# Fitting a nanobody to the helical face of SSP1692

On the UPF0223 protein SSP1692, this mostly helical site mixes greasy methionine, valine and phenylalanine side chains with glutamates, serines and asparagines. The chemical problem is to cover the nonpolar surface without stripping water from polar groups and leaving them unpartnered.

Target: MEYQYPIDLDWSNDEMMQVVSFFNAVESYYESSVEGEKLLDRYKQFKKIVPGKAEEKQIFKEFENSSGYSSYHAVKAVQSSPDQKLFSAKSK

Starting nanobody: EVQLVESGGGLVQPGRSLTLSCAASGFKFGAAVMGWYRQAPGKQRELVAAIFLSKAIYADSVKGRFTISRDNAKNSIYLQMNSLRPEDTALYYCAAYRFLTGRLYWGQGTQVTVSS

Backbone model:
């Protein structure tokens, strides 16, 4: 049992705060608006911490189940419109 | 509005265990960063543990002894405190970080006293 349960701490305090910072930007996209550069910069920092696609999908799913917000759609919206500066789920 | 209500504090002997509970309301609990802080007399309030989604972090002084957990169905977090020491004596606060406000919200605290 204990050998199947690795070390409890997956992220350092700084890594947790950077991950939270990305999801803050996703929440802003849905609740108000967010600068595209901010969201993409925080996504890049998130990806340094969570480089695997499988783990990213799992964490995005957990956040969506808890919040109702799709991190995938927020990132895709910003990536698809590189000339647009401000993004909001409400404006579309 | 945001409400955080702690319980489970008390007087215990060194080496014993306690479980603290915090019931939360007024925000999207499952997507919030939830945590426990503590403050001993004359000291600054310090982070003990935090949890976001399924991931937890801990202060070095409590690693291996304390475990934070969350129950999204009950909008609650817990702190299992094992192998308590006199230096763990403090007022323990439940905390919630709200992304949109950028603010930490606090409960009233529950006292833990470890008497040598």
């Amino acid at each position: 049992m204990e050998y199947q349960y690795p070390i409890d701490l997956d992220w350092s305090n700084d890594e947790m705060m950077q991950v939270v910072s990305f999801f803050n930007a996703v929440e802003s996209y849905y609740e108000s608006s967010v600068e595209g550069e901010k969201l993409l910069d925080r996504y890049k920092q998130f990806k340094k911490i969570v480089p695997g696609k499988a783990e990213e999908k799992q964490i995005f799913k957990e956040f969506e189940n808890s919040s109702g917000y799709s991190s995938y759609h927020a990132v895709k919206a910003v990536q698809s419109s590189p000339d647009q500066k401000l993004f909001s789920a409400k404006s579309k | 509005e945001v409400q955080l209500v702690e319980s489970g504090g008390g007087l215990v002997q060194p080496g014993r265990s306690l479980t603290l509970s915090c019931a939360a309301s007024g925000f999207k609990f499952g997507a919030a960063v939830m945590g426990w802080y503590r403050q001993a007399p004359g000291k600054q309030r310090e982070l003990v543990a935090a949890i976001f989604l399924s991931k937890a972090i801990y202060a070095d002084s409590v690693k291996g002894r304390f475990t934070i957990s969350r129950d999204n169905a009950k909008n609650s977090i817990y702190l299992q405190m094992n192998s308590l020491r006199p230096e763990d004596t403090a007022l323990y606060y439940c905390a919630a970080y709200r992304f949109l406000t950028g603010r930490l919200y606090w409960g009233q605290g529950t006292q833990v006293t470890v008497s040598s």

The structures and binding effects here were all computed, so they are plausible guesses rather than measurements. Each mutant was compared with the template, meaning the best design up to that point. Numbering runs sequentially along each chain and follows no antibody scheme.

## 1. L53H

Leu53, in the binder's CDR2, rested against the target's Glu62 and Phe63. Histidine brought a predicted loss. The mutant could not be placed reliably, but a polar ring is probably a poorer partner for Phe63 than leucine.

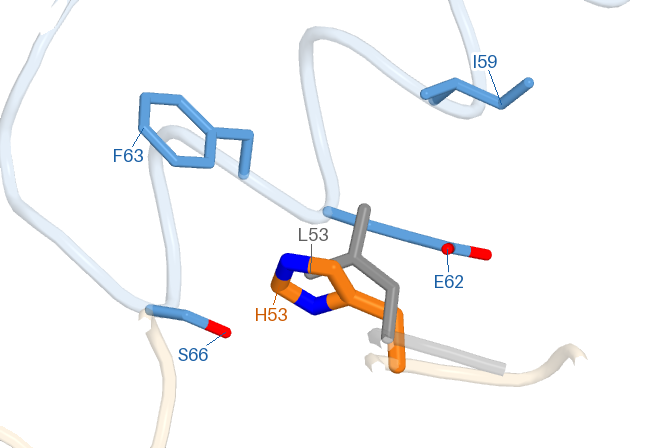
L53H laid onto the template's pose, with the old side chain gray, the new one orange and target Ile59, Glu62, Phe63 and Ser66 blue. Here and below, any dashes link polar atoms that lie close in one sampled model; some don't hold up in repeat predictions, and the text doesn't count them.

## 2. I57L

Ile57 in CDR2 lay against target Asn13 and Met16. Computed binding held level with leucine, and the template stayed. Leucine reached the same residues, suggesting that either shape served, although the binder's hydrogen bonds to Ser66 and Glu62 dropped out elsewhere.

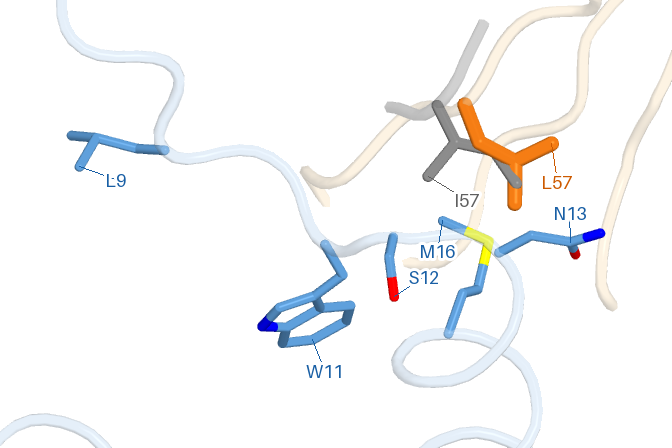
I57L beside target Trp11, Asn13 and Met16.

## 3. L100K

CDR3's Leu100 leaned on target Glu27 and Glu31. The lysine mutant ranked about the same and was not kept. Lys100 made a backbone hydrogen bond to Glu27 but no salt bridge, which may be why its charge earned nothing beside these acids.

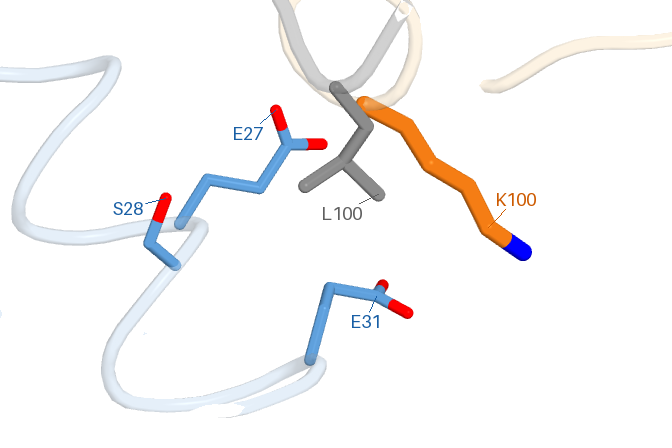
L100K with target Glu27, Ser28 and Glu31.

## 4. A31I

Ala31 in CDR1 touched target Phe63, Ser66 and Ser67. Computed binding went up with isoleucine, and this mutant became the template. Ile31 had the same partners and presumably filled the space between them better. Elsewhere, binder Ile57 reached target Trp11, while binder Gly30 lost its backbone hydrogen bond to Ser66.

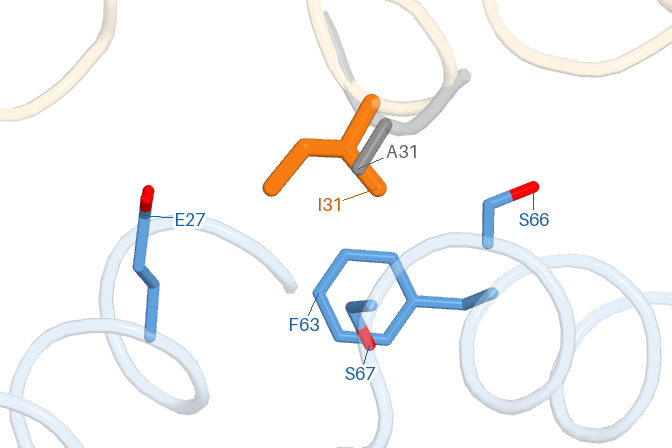
A31I among target Glu27, Phe63, Ser66 and Ser67.

## 5. F52V

Phe52 in CDR2 covered target Met16, Val20 and Phe23, a nonpolar strip along one helix. Valine caused a large predicted loss. No trustworthy pose emerged, but such a short side chain probably could not span the helical turns that the ring had covered.

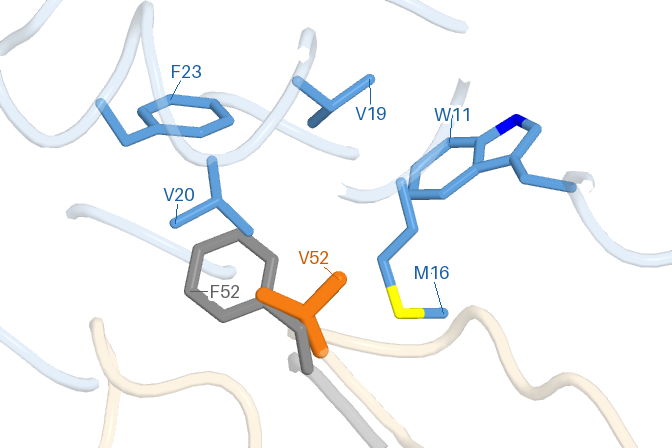
F52V facing target Met16, Val19, Val20 and Phe23.

## 6. S54G

Ser54 in CDR2 was hydrogen-bonded to target Glu62. With glycine, the design ranked lower. Gly54 only grazed Glu62, and binder Ile57 lost touch with target Trp11. Removing a hydroxyl suited to a carboxylate was the likely cost, perhaps along with a floppier loop.

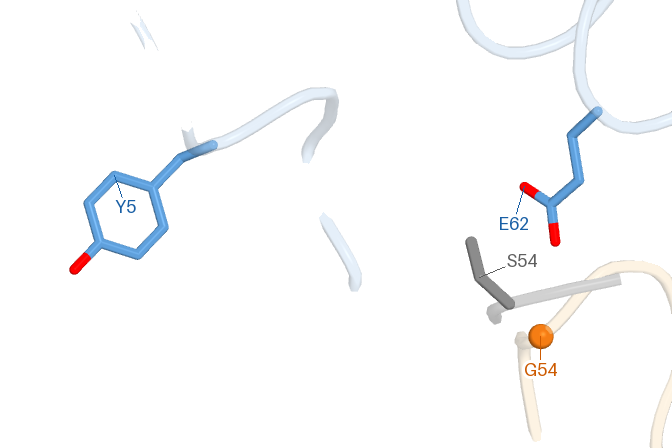
S54G near target Tyr5 and Glu62.

## 7. G30M

Gly30 in CDR1 now made only glancing contact with target Ser66. Methionine sent computed binding down sharply. With no dependable pose the cause stayed uncertain, though the loop may have needed glycine's backbone freedom or lacked room for a long side chain.

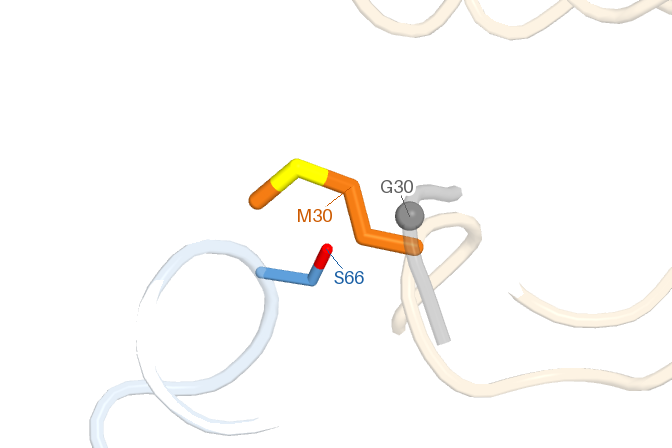
G30M next to target Ser66.

## 8. S54M

This mutation replaced binder Ser54, the hydrogen-bond partner of target Glu62, with methionine. The result was a predicted loss. Met54 lay against Glu62 without bonding to it, and a salt bridge gained between binder Lys55 and target Glu55 evidently did not compensate. As with glycine, the missing hydroxyl seemed to matter.

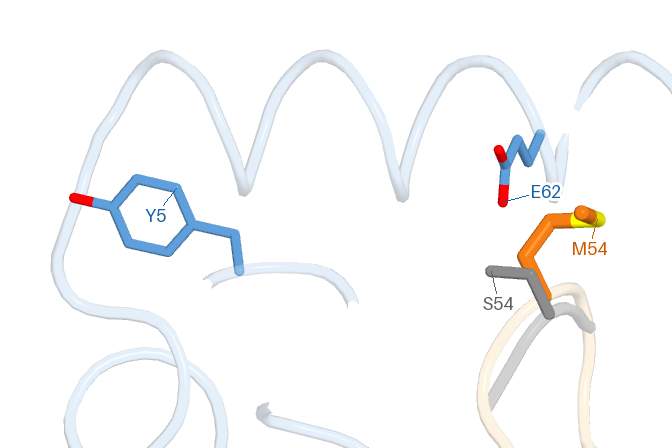
S54M with target Tyr5 and Glu62.

## 9. F99L

Phe99 in CDR3 contacted target Val20, Asn24 and Glu27. Leucine ranked higher and was carried forward. Leu99 settled against Val20, Phe23 and Asn24, with a backbone hydrogen bond to Asn24, and binder Tyr97 picked up target Met17. The smaller side chain may have let the loop seat more closely.

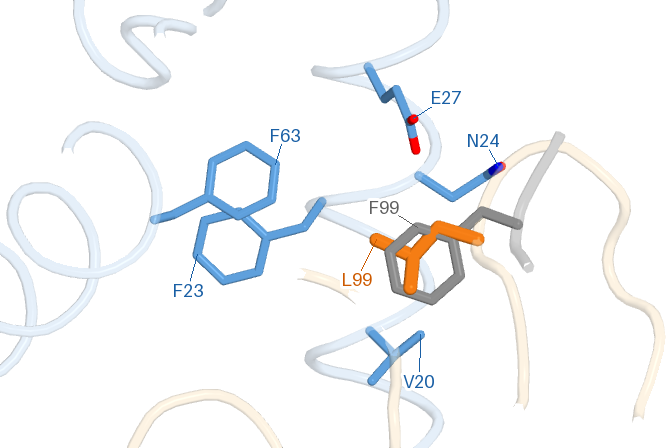
F99L among target Val20, Phe23, Asn24, Glu27 and Phe63.

## 10. A56V

Ala56 in CDR2 only brushed target Asp10. Computed binding went down with valine. Val56 made faint contact with Asp10 and Met16, which did not explain the loss.

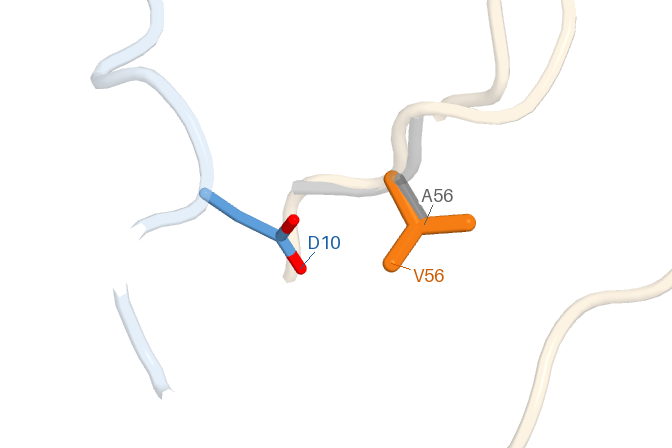
A56V beside target Asp10.

## 11. Y97I

Tyr97 in CDR3 sat on target Met17 and Val20. Isoleucine left predicted binding essentially unchanged, so tyrosine stayed. Ile97 had no lasting contact, but binder Leu99 gained target Glu27 and Phe63, and binder Leu100 made a backbone hydrogen bond to Asn24. Those additions may have offset the missing ring.

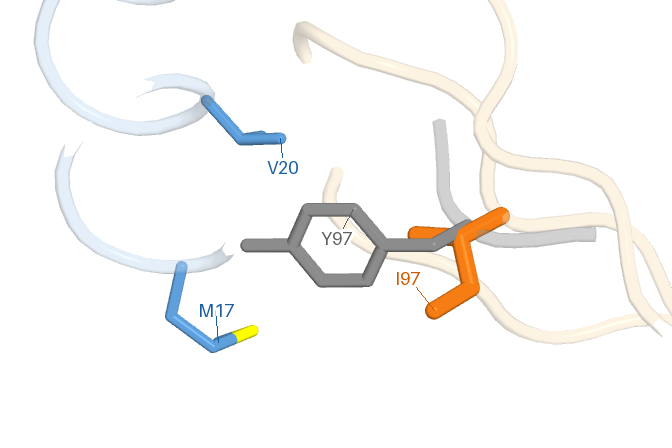
Y97I with target Met17 and Val20.

## 12. F52I

In this template, binder Phe52 spanned target Met16, Val19, Val20 and Phe23. The isoleucine mutant ranked far lower. Its placement was unreliable, but together with valine it suggested that hydrophobicity was insufficient without the ring's reach and shape.

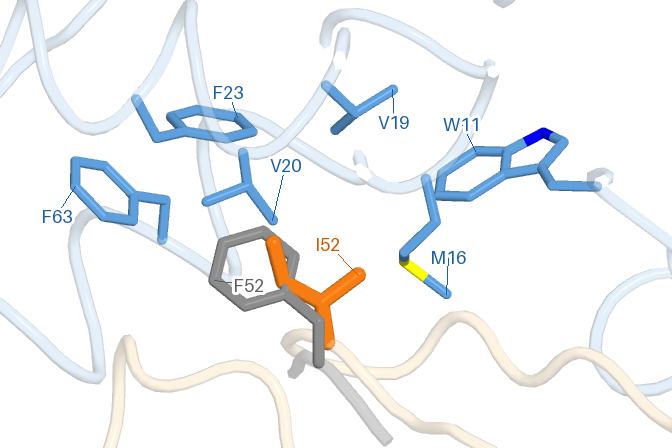
F52I facing target Met16, Val19, Val20 and Phe23.

## 13. A50F

Ala50 in CDR2 was just within reach of target Met16. Phenylalanine produced a predicted loss. The ring still scarcely met Met16, so it added bulk without useful packing and may have crowded the binder's own side chains.

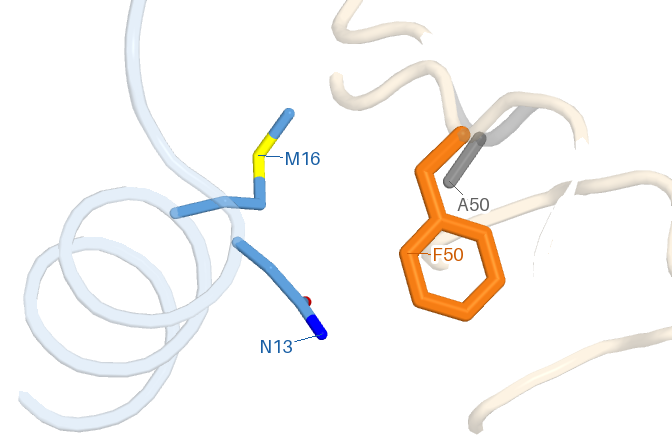
A50F near target Asn13 and Met16.

## 14. G102E

Gly102 in CDR3 had no consistent contact with the target. Glutamate gave a predicted gain and joined the template. Glu102 only skimmed target Asn24 and Arg42. Attraction to the arginine's positive charge was a plausible contributor, although no salt bridge was modelled.

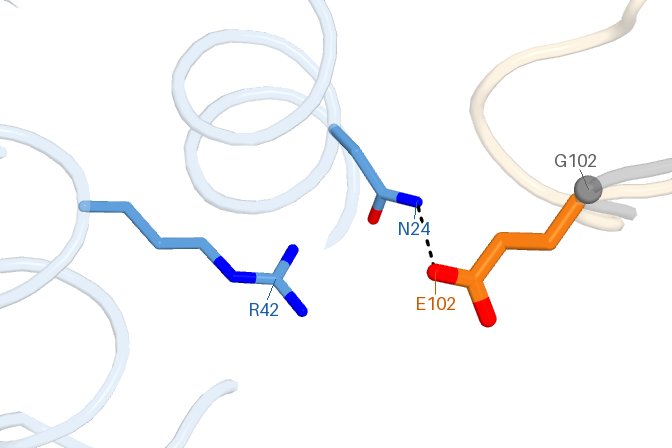
G102E with target Asn24 and Arg42.

## 15. I31L

Binder Ile31 nestled against target Phe63, Ser66 and Ser67. Its isomer leucine ranked lower. Leu31 kept Phe63 and Ser67 but traded Ser66 for Glu27 and Tyr69, and the template's salt bridge from binder Lys28 to target Glu31 disappeared. Moving the branch point may have disturbed how CDR1 sat.

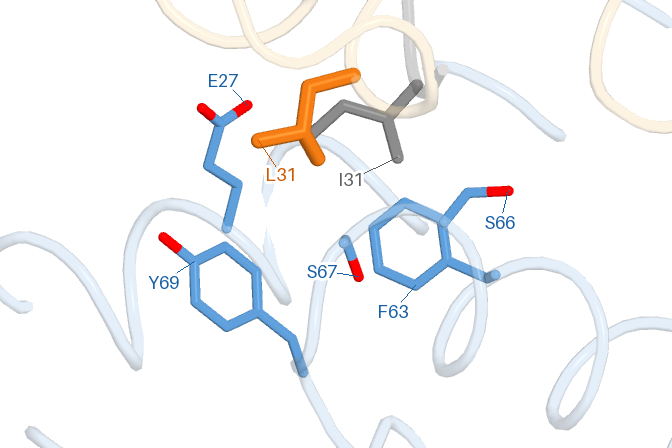
I31L among target Glu27, Phe63, Ser66, Ser67 and Tyr69.

## 16. K28R

Lys28 in CDR1 formed a salt bridge with target Glu31 and a hydrogen bond to Tyr69. Arginine made no clear difference to computed binding and was not adopted. It kept both interactions, lay against Ser67 and Tyr69, and hydrogen-bonded to the Ser67 backbone. Apparently either cation served, and the extra contacts added little.

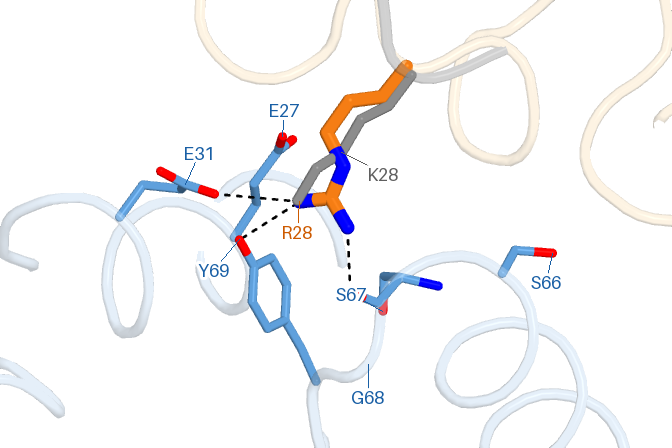
K28R beside target Glu31, Ser67 and Tyr69.

## 17. E102N

Binder Glu102 hovered at the edge of target Asn24 and Arg42. With asparagine, computed binding went down. Asn102 gained a hydrogen bond to Asn24, so the negative charge, which glycine also lacked, was probably worth more than that bond.

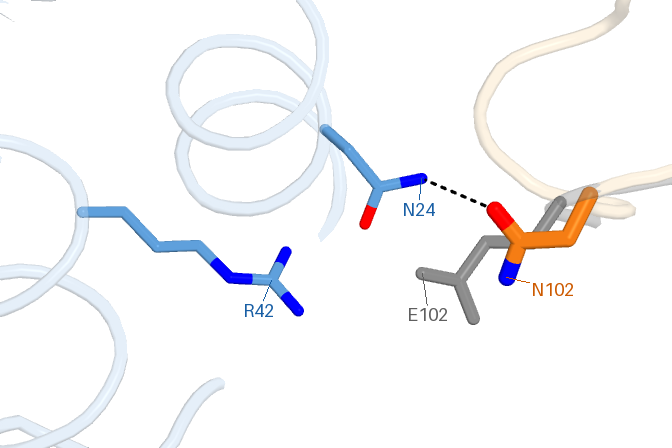
E102N with target Asn24 and Arg42.

## 18. Y97H

Binder Tyr97 still rested on target Met17 and Val20. The histidine mutant ranked lower. His97 left Met17 and hardly reached Val20. Isoleucine had also given up this packing, but histidine brought no compensating contacts elsewhere and, being polar, was perhaps less suited to the greasy surroundings.

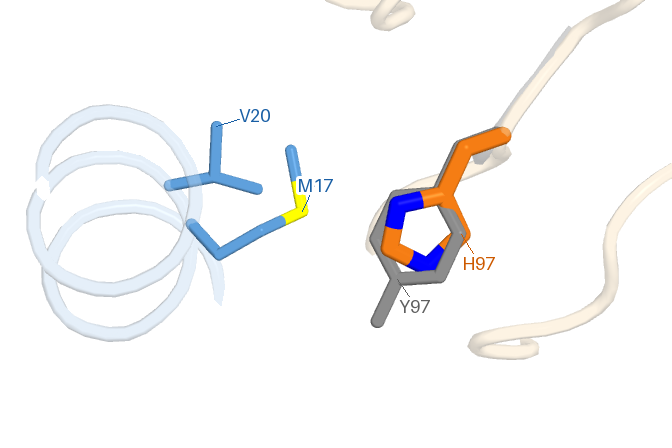
Y97H near target Met17 and Val20.

## 19. F52I

Isoleucine again replaced binder Phe52, which covered target Met16, Val20 and Phe23 in the template carrying Glu102. The predicted loss was large. Ile52 held on to Met16 alone, supporting the idea that shorter, branched side chains could not reach along the helix.

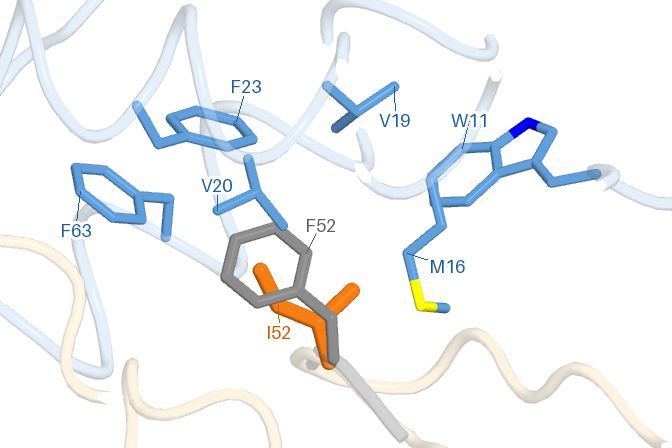
F52I with target Trp11, Met16, Val19, Val20, Phe23 and Phe63.

## What the predictions favor

The best design combined A31I, F99L and G102E. It ranked far higher than the start, and its interface was predicted with confidence.

Final nanobody: EVQLVESGGGLVQPGRSLTLSCAASGFKFGIAVMGWYRQAPGKQRELVAAIFLSKAIYADSVKGRFTISRDNAKNSIYLQMNSLRPEDTALYYCAAYRLLTERLYWGQGTQVTVSS

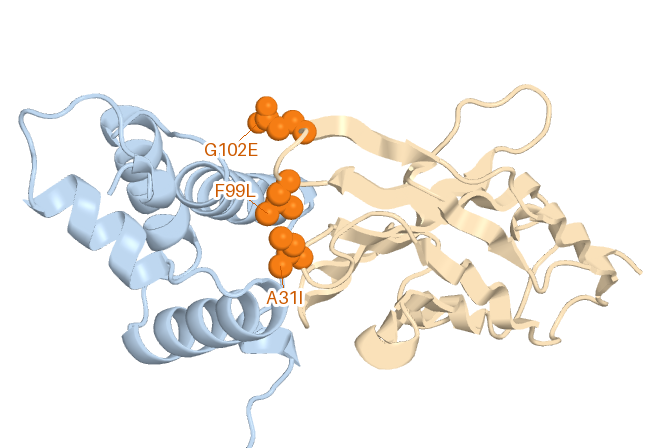
The final complex, with the target pale blue, the binder pale orange and the side chains changed by A31I, F99L and G102E as orange spheres.

The predictions favor a closely fitted nonpolar core. On the binder, that means an aromatic Phe52 across target Met16, Val20 and Phe23, leucine over phenylalanine at 99, and isoleucine over alanine or leucine at 31. Leu53 joins Ile31 against target Phe63.

Around that core, they favor specific polar partners: a hydroxyl at binder position 54 for target Glu62, lysine or arginine at 28 for target Glu31 and Tyr69, and a negative charge at 102 near target Arg42. Binder positions 57, 97 and 100 allowed some latitude, accepting leucine, isoleucine and lysine respectively.

The changes most worth avoiding, by these predictions, are a smaller branched residue at binder position 52 and a long side chain in place of Gly30. Histidine at 53 or 97 and extra bulk at Ala50 or Ala56 were also disfavored.